Engineer: This site mixes an exposed strand edge, greasy side chains and charges of both signs, with helices alongside. How does a small protein satisfy them all? The target is the N-terminus of a disulfide bond isomerase protein from Cyanophyceae, and the binder is a 74-residue minibinder.

Target: MNTKVLSIELTEVTGLFKVMVSIGENCHEFTMTAETDKMGDRQVHLINGDEKFWELFKFNQHLAQGLYNLTAKAYNGEAIEVPQDIGQFYADLPRNLVS

Starting binder: SPWKRLRIRVEVRPGATVRVYLAKEQADVRVRLLSYDAARGQVTIEVAQESDDPFTIVLEIDGKEKFINIQYVN

Here is the predicted structure of the unmutated complex.
């Protein structure tokens, strides 16, 4: 199934974003967070998603990485072109792995 | 030293089972559970990296995964 980012919107909370995606014909909304920290003397972004993000993308990490990259751009104040295709969603992957 | 380090502090339910690992193996990235005060629910994770490539760690709390992506600001 094709996955597109439809929007990444700033909220009133700094570093909190409302994200809308389509997976096939279905739309999903979740939040992502970004914060800044340091690795040695270099700045890094720490980017995470809420529980719905994890449930959607834990078995599709290539899509998760696309969403991390776009969230980081939004956090930097960079323009994001939407809608944007971020790849294929594989629904037949295991969702309940035993660790 | 080319290795850069970051310590991440996370609060969890006291007594929760906690594991940490890389989402994808990367020879230039290391992650470990530095300390876990189970009584207080305080987790400290140390990540270390030689390169500047993005990476994702998995913090597993009571079997439920939380993904934290780390990437450098240009």

Analyst: All structures and binding changes here are computed, not measured. Each step alters the parent, the best binder so far, and only a predicted improvement is carried forward.

Engineer: In the binder's first strand, Lys4 rests on target Met39, and Arg5 forms a backbone hydrogen bond with target Gly40. Should p.Lys4Met with p.Arg5Ile be avoided?

Analyst: Not necessarily; the pair is predicted to be neutral. Met4 touches target Met39 and Gly40, though some packing elsewhere disappears. Ile5 keeps the hydrogen bond, which needs only its backbone.

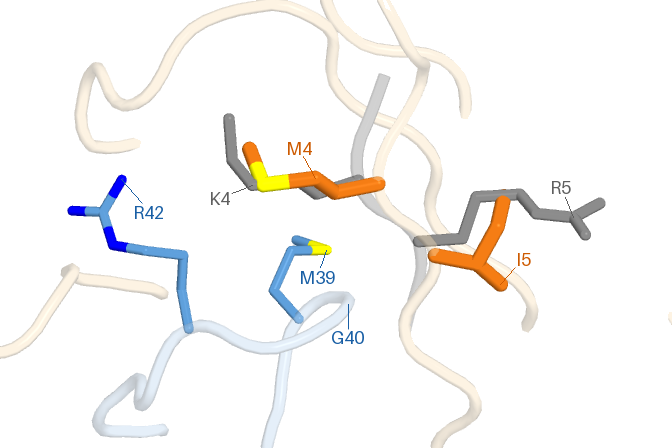
Close-up of p.Lys4Met and p.Arg5Ile near target Met39, Gly40 and Arg42, with old side chains gray, new ones orange and target residues blue. Here and below, any dashes link polar atoms that lie close in one sampled model; the text goes by what most predictions agree on, which may be fewer bonds.

Engineer: Binder Leu6 contacts target Asp37, Met39 and Leu46, while Lys66, in the sixth strand, meets target Asn48. Which way do p.Leu6Trp and p.Lys66Leu shift affinity?

Analyst: Sharply downward, the prediction says. Trp6 touches target Met39 and Gly40, Leu66 only grazes target Trp54, and binder Ile8 loses target Leu46. The bulky ring may disturb packing, but either substitution could be responsible.

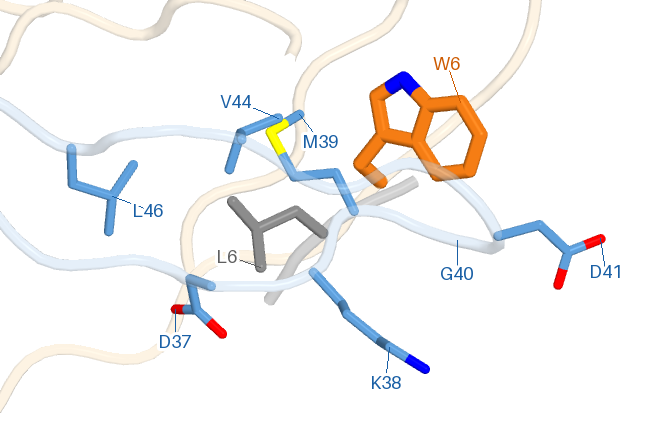
Position 6 with p.Leu6Trp, near target Asp37, Met39, Gly40 and Leu46.

Engineer: Binder Glu60, in the fifth strand, has no lasting target contact; Ile70, in the sixth, touches target Val44. Do p.Glu60Val and p.Ile70Met favour complex formation?

Analyst: It is disfavoured in the model. Val60 makes no stable contact either, while Met70 reaches target Met39, Val44 and Leu46. The contacts don't explain the loss.

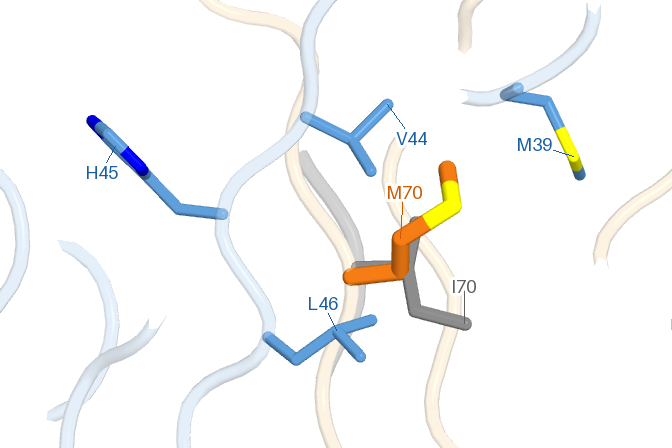
The p.Ile70Met substitution beside target Met39, Val44 and Leu46.

Engineer: Take the same binder Leu6, by target Met39, and Ile70, on target Val44. True or false: p.Leu6Arg with p.Ile70Val boosts affinity.

Analyst: True, predicted affinity goes up, and this becomes the parent. Arg6 lies against target Met39, Gly40 and Arg42 and forms a salt bridge with target Asp41. Val70 touches target Met39, Val44 and Leu46. Arginine's long stem can pack while its tip pairs with an acid, perhaps outweighing repulsion from Arg42.

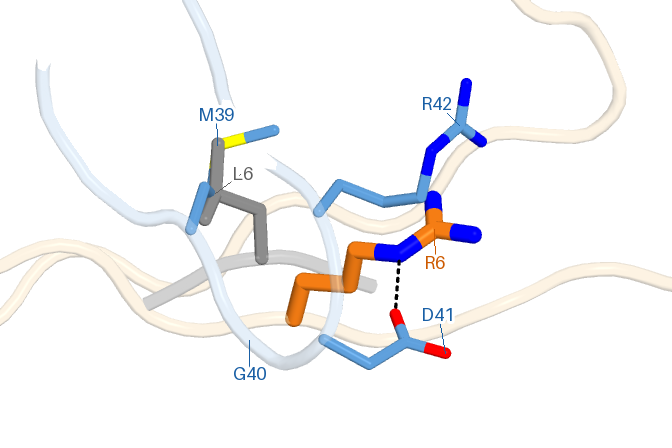
The p.Leu6Arg substitution near target Met39, Asp41 and Arg42, with the old binder laid onto the new pose.

Engineer: Binder Gln71 and Val73 pair backbones with target His45 and Gln43. Gln71 also hydrogen-bonds to target Asn69, and Val73 contacts target Gln43, Val44 and His45. With p.Gln71Thr and p.Val73Glu: gain, loss or no real change?

Analyst: A large predicted loss. The backbone bonds survive, but Thr71 loses target Asn69 and Glu73 loses target Val44. Charge beside a greasy patch may be costly, though neither substitution is isolated.

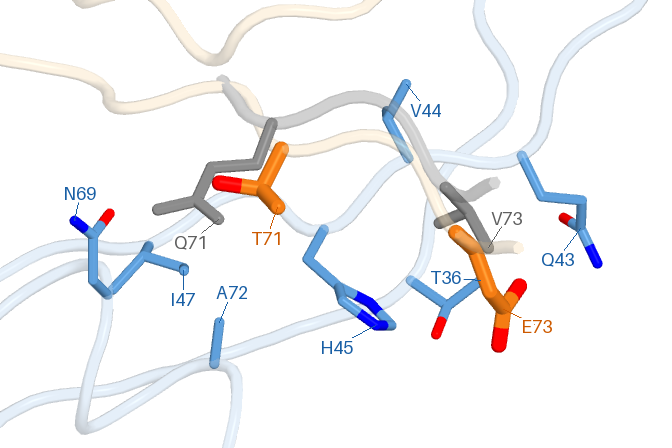
The p.Gln71Thr and p.Val73Glu substitutions near target Gln43, Val44, His45 and Asn69.

Engineer: Binder Arg7 now bonds to target Gly40 through its backbone, and Glu65, in the sixth strand, brushes target Trp54. Should p.Arg7Lys with p.Glu65Asp be avoided?

Analyst: Not necessarily; modelled binding holds level. Both substitutions preserve charge, and the contacts stay as they were.

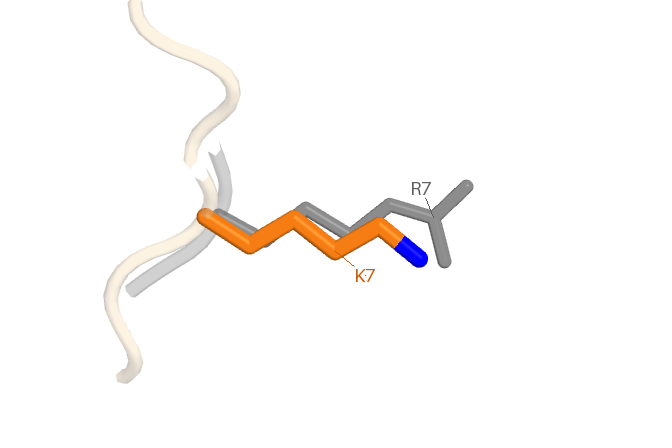
Position 7 with p.Arg7Lys, with no target residue close enough to draw.

Engineer: Binder Ile8, in the first strand, sits against target Met39 and Leu46. Predict the direction for p.Ile8Met.

Analyst: Neither direction; affinity is expected to stay put. Met8 touches the same residues, so a similarly sized nonpolar chain seems to serve equally well.

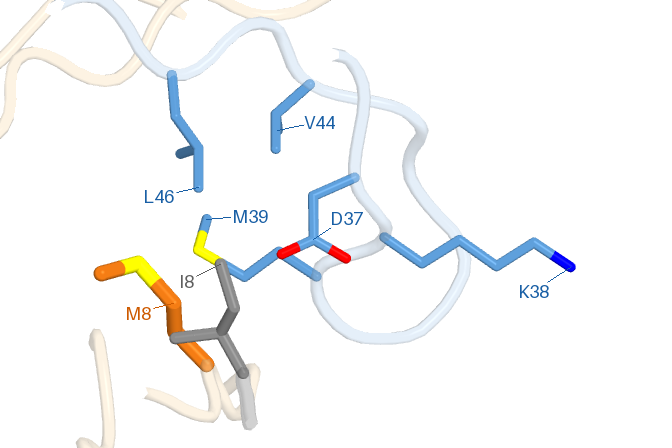
The p.Ile8Met substitution beside target Met39 and Leu46.

Engineer: Binder Arg6 bridges to target Asp41, and Val73, just past the last strand, covers target Gln43 through His45. Is the complex favoured by p.Arg6Gln with p.Val73Leu?

Analyst: Strongly disfavoured, as computed. Leu73 keeps valine's contacts, but Gln6 retains only target Met39, and binder Ile8 slips off target Leu46. The missing salt bridge is the likelier cause.

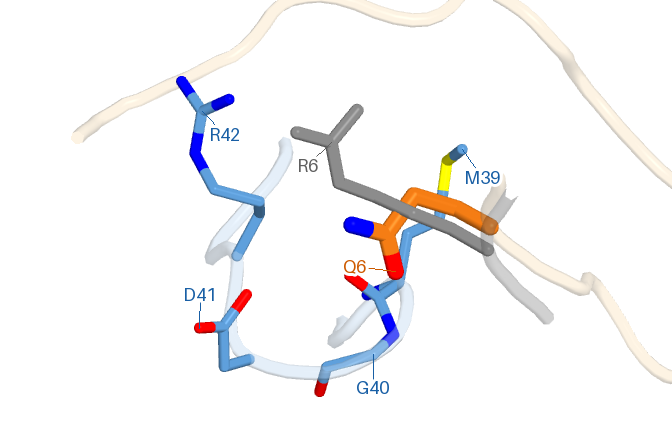
Position 6 with p.Arg6Gln, near target Met39, Asp41 and Arg42.

Engineer: Binder Val70 touches target Met39, Val44 and Leu46. True or false: reverting it with p.Val70Ile boosts affinity.

Analyst: False; predicted affinity stays level, with the same contacts. Since either residue serves, the earlier gain probably comes from Arg6.

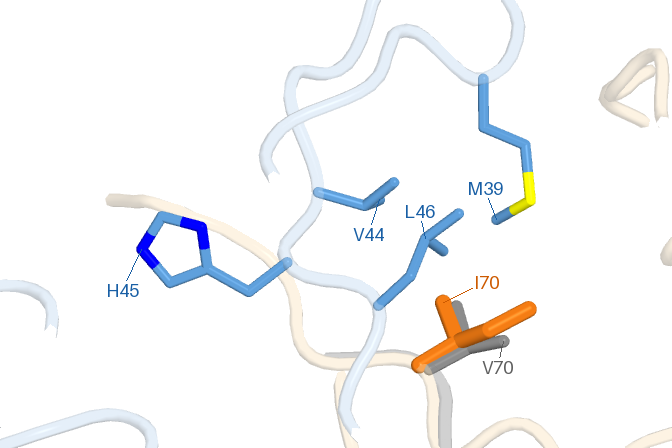
The p.Val70Ile substitution beside target Met39, Val44 and Leu46.

Engineer: Binder Lys24, in a loop, has no regular partner, while Arg6 pairs with target Asp41. Say we combine p.Arg6Gln and p.Lys24Arg. Gain, loss or no real change?

Analyst: A steep predicted loss. Gln6 again keeps only target Met39, and Arg24 merely skims target Gln61 and His62. Both variants carrying Gln6 fall heavily, which strengthens the case for arginine's charge and reach.

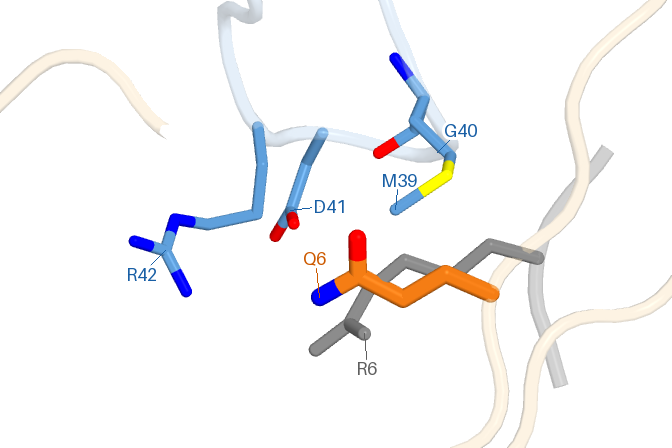
The p.Arg6Gln substitution beside target Met39, Gly40, Asp41 and Arg42.

Engineer: Binder Arg9, in the first strand, hardly reaches target Asp37, and Lys24 is unengaged. Should p.Arg9Tyr with p.Lys24Gln be avoided?

Analyst: Not necessarily; the model shows little change. Tyr9 stays marginal and Gln24 settles against target Gln61, while binder Arg6 and Arg7 lose target Gly40. Those changes may offset each other.

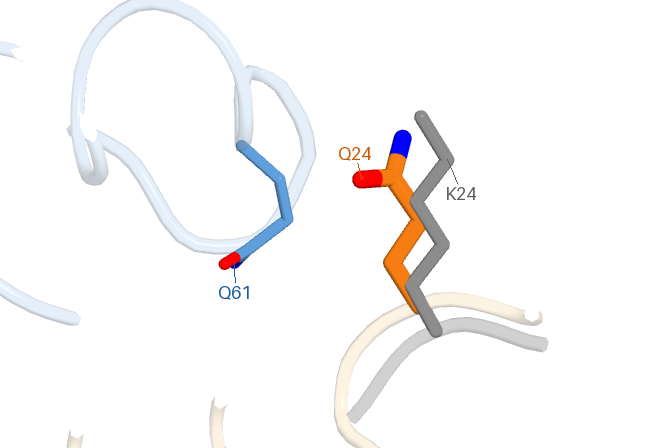
The p.Lys24Gln substitution beside target Gln61.

Engineer: Binder Ile8 rests on target Met39 and Leu46, and Glu65 grazes target Trp54. Where do p.Ile8Thr and p.Glu65Lys send affinity?

Analyst: Downward; affinity is predicted to drop. Thr8 keeps target Met39 but loses Leu46, and Lys65 finds no steady partner. Threonine may be too small and polar here, although the charge reversal could contribute.

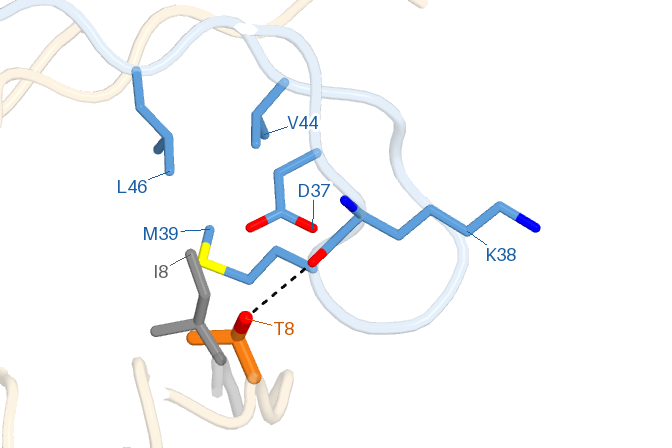
The p.Ile8Thr substitution near target Met39 and Leu46.

Engineer: Binder Tyr72, ending the sixth strand, lies across target Met39, Arg42 and Val44. Is complex formation favoured or disfavoured by p.Tyr72Asp?

Analyst: Heavily disfavoured in the prediction. Asp72 gains a salt bridge to target Arg42, and binder Gln49 and Asp52 add hydrogen bonds to that arginine, but the ring's packing is gone. Exposed polar contacts compete with water and apparently cannot replace it.

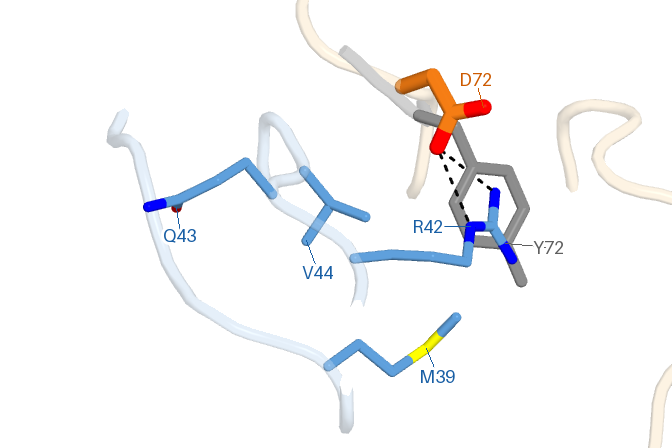
The p.Tyr72Asp substitution near target Met39, Arg42 and Val44.

Engineer: Binder Phe55, in the fifth strand, touches target Met39, and Glu65 brushes target Trp54. True or false: p.Phe55Ile with p.Glu65Asp raises affinity.

Analyst: False; computed affinity falls a long way. Asp65 still brushes the tryptophan, but Ile55 loses target Met39, and binder Arg6 loses its salt bridge. Asp65 is tolerated alongside Lys7, so suspicion falls on removing the ring, which may support the surrounding interface.

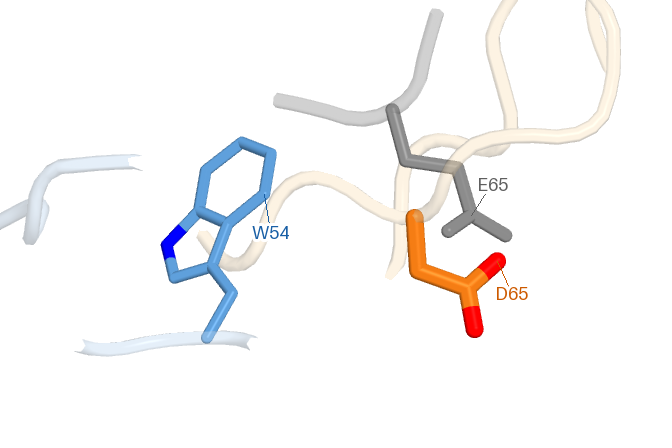
The p.Glu65Asp substitution beside target Trp54.

Engineer: Binder Arg7 has its backbone bond to target Gly40, and Lys66 now only skims target Asn48. With p.Arg7Glu and p.Lys66Asn, is it gain, loss or no real change?

Analyst: No real change is expected. Glu7 keeps the bond despite its opposite charge, and Asn66 has no persistent contact. Neither side chain seems to contribute much.

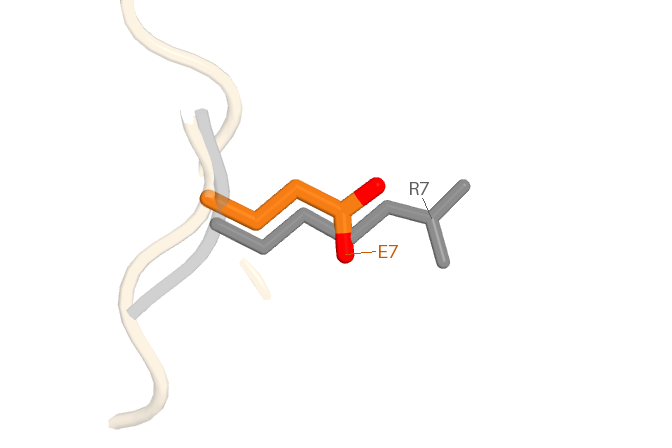
Position 7 with p.Arg7Glu, with no target residue near enough to show.

Engineer: Binder Ile8 contacts target Met39 and Leu46, and Lys24 still lacks a partner. Should p.Ile8Leu with p.Lys24Glu be avoided?

Analyst: No, predicted binding improves, and this is the new parent. Leu8 keeps both contacts and Glu24 meets target Gln61, though binder Arg7 loses its backbone bond. Gln24 reaches the same glutamine without a gain, so leucine's shape or glutamate's charge may matter; the two aren't separated.

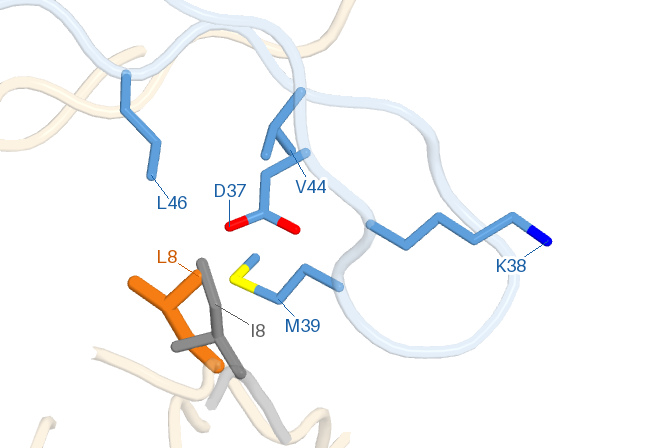
The p.Ile8Leu substitution beside target Met39 and Leu46.

Engineer: Binder Phe67, in the sixth strand, leans on target Trp54 and Lys58. Predict the direction for p.Phe67His.

Analyst: Upward; modelled affinity rises, and His67 joins the parent. It nestles against target Asn48, Gly49, Phe53, Trp54 and Tyr68 and hydrogen-bonds to the Gly49 backbone. Binder Glu65 also gains a salt bridge with target Lys58. Histidine probably suits this spot because it offers a flat ring along with a polar group phenylalanine lacks.

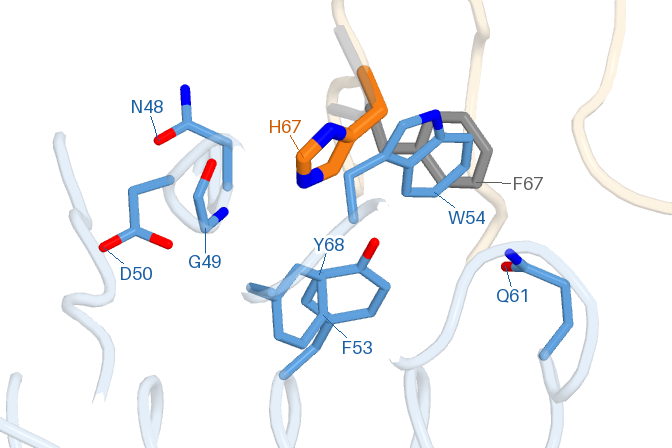
The p.Phe67His substitution among target Asn48, Gly49, Phe53, Trp54 and Tyr68.

Engineer: Binder Gln71 pairs backbones with target His45, touches target Ile47 and hydrogen-bonds to target Asn69. Is the complex favoured or disfavoured by p.Gln71Leu?

Analyst: Neither, according to the model, so Gln71 stays. Leu71 keeps the backbone bond and the Ile47 contact but gives up target Asn69, suggesting that this side-chain hydrogen bond is dispensable.

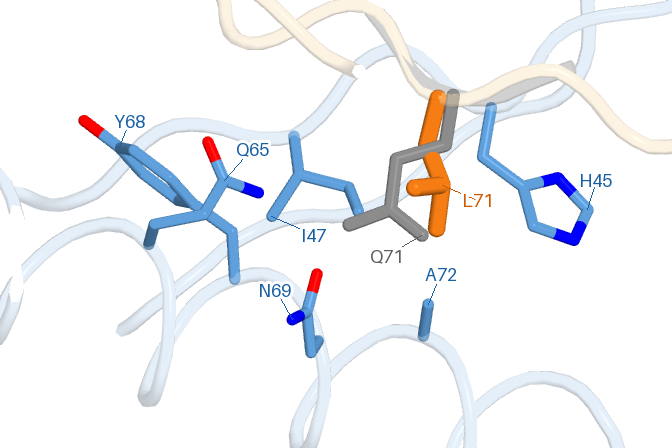
The p.Gln71Leu substitution near target His45, Ile47 and Asn69.

Engineer: Which design comes out best overall?

Analyst: The one carrying p.Leu6Arg, p.Ile8Leu, p.Lys24Glu, p.Phe67His and p.Ile70Val. It is predicted to bind far better than the starting binder, with a confidently modelled interface.

Final binder: SPWKRRRLRVEVRPGATVRVYLAEEQADVRVRLLSYDAARGQVTIEVAQESDDPFTIVLEIDGKEKHINVQYVN

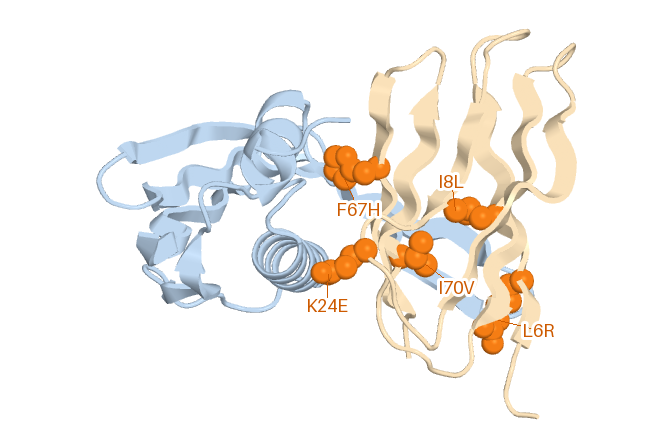
The whole final complex, with the target pale blue, the binder pale orange and side chains that differ from the start as orange spheres.

Engineer: So what does this target want from a binder?

Analyst: The predictions favour a paired strand, with binder positions 69, 71 and 73 bonding to the backbones of target Ile47, His45 and Gln43. Around it, they favour nonpolar cover for target Met39, Val44 and Leu46: a leucine-sized chain at binder position 8, valine or isoleucine at 70, and aromatic rings at 72 and probably 55. Flanking that patch, they prefer binder Arg6 reaching target Asp41 and binder His67 beside target Gly49 and Trp54. Binder Glu24 is worth keeping, though its own contribution is uncertain, while position 7 accepts either charge.

The clearest thing to avoid is trading the Tyr72 ring for an acid. On the evidence of paired substitutions, the predictions also discourage glutamine or tryptophan at 6, threonine at 8, isoleucine at 55 and glutamate at 73.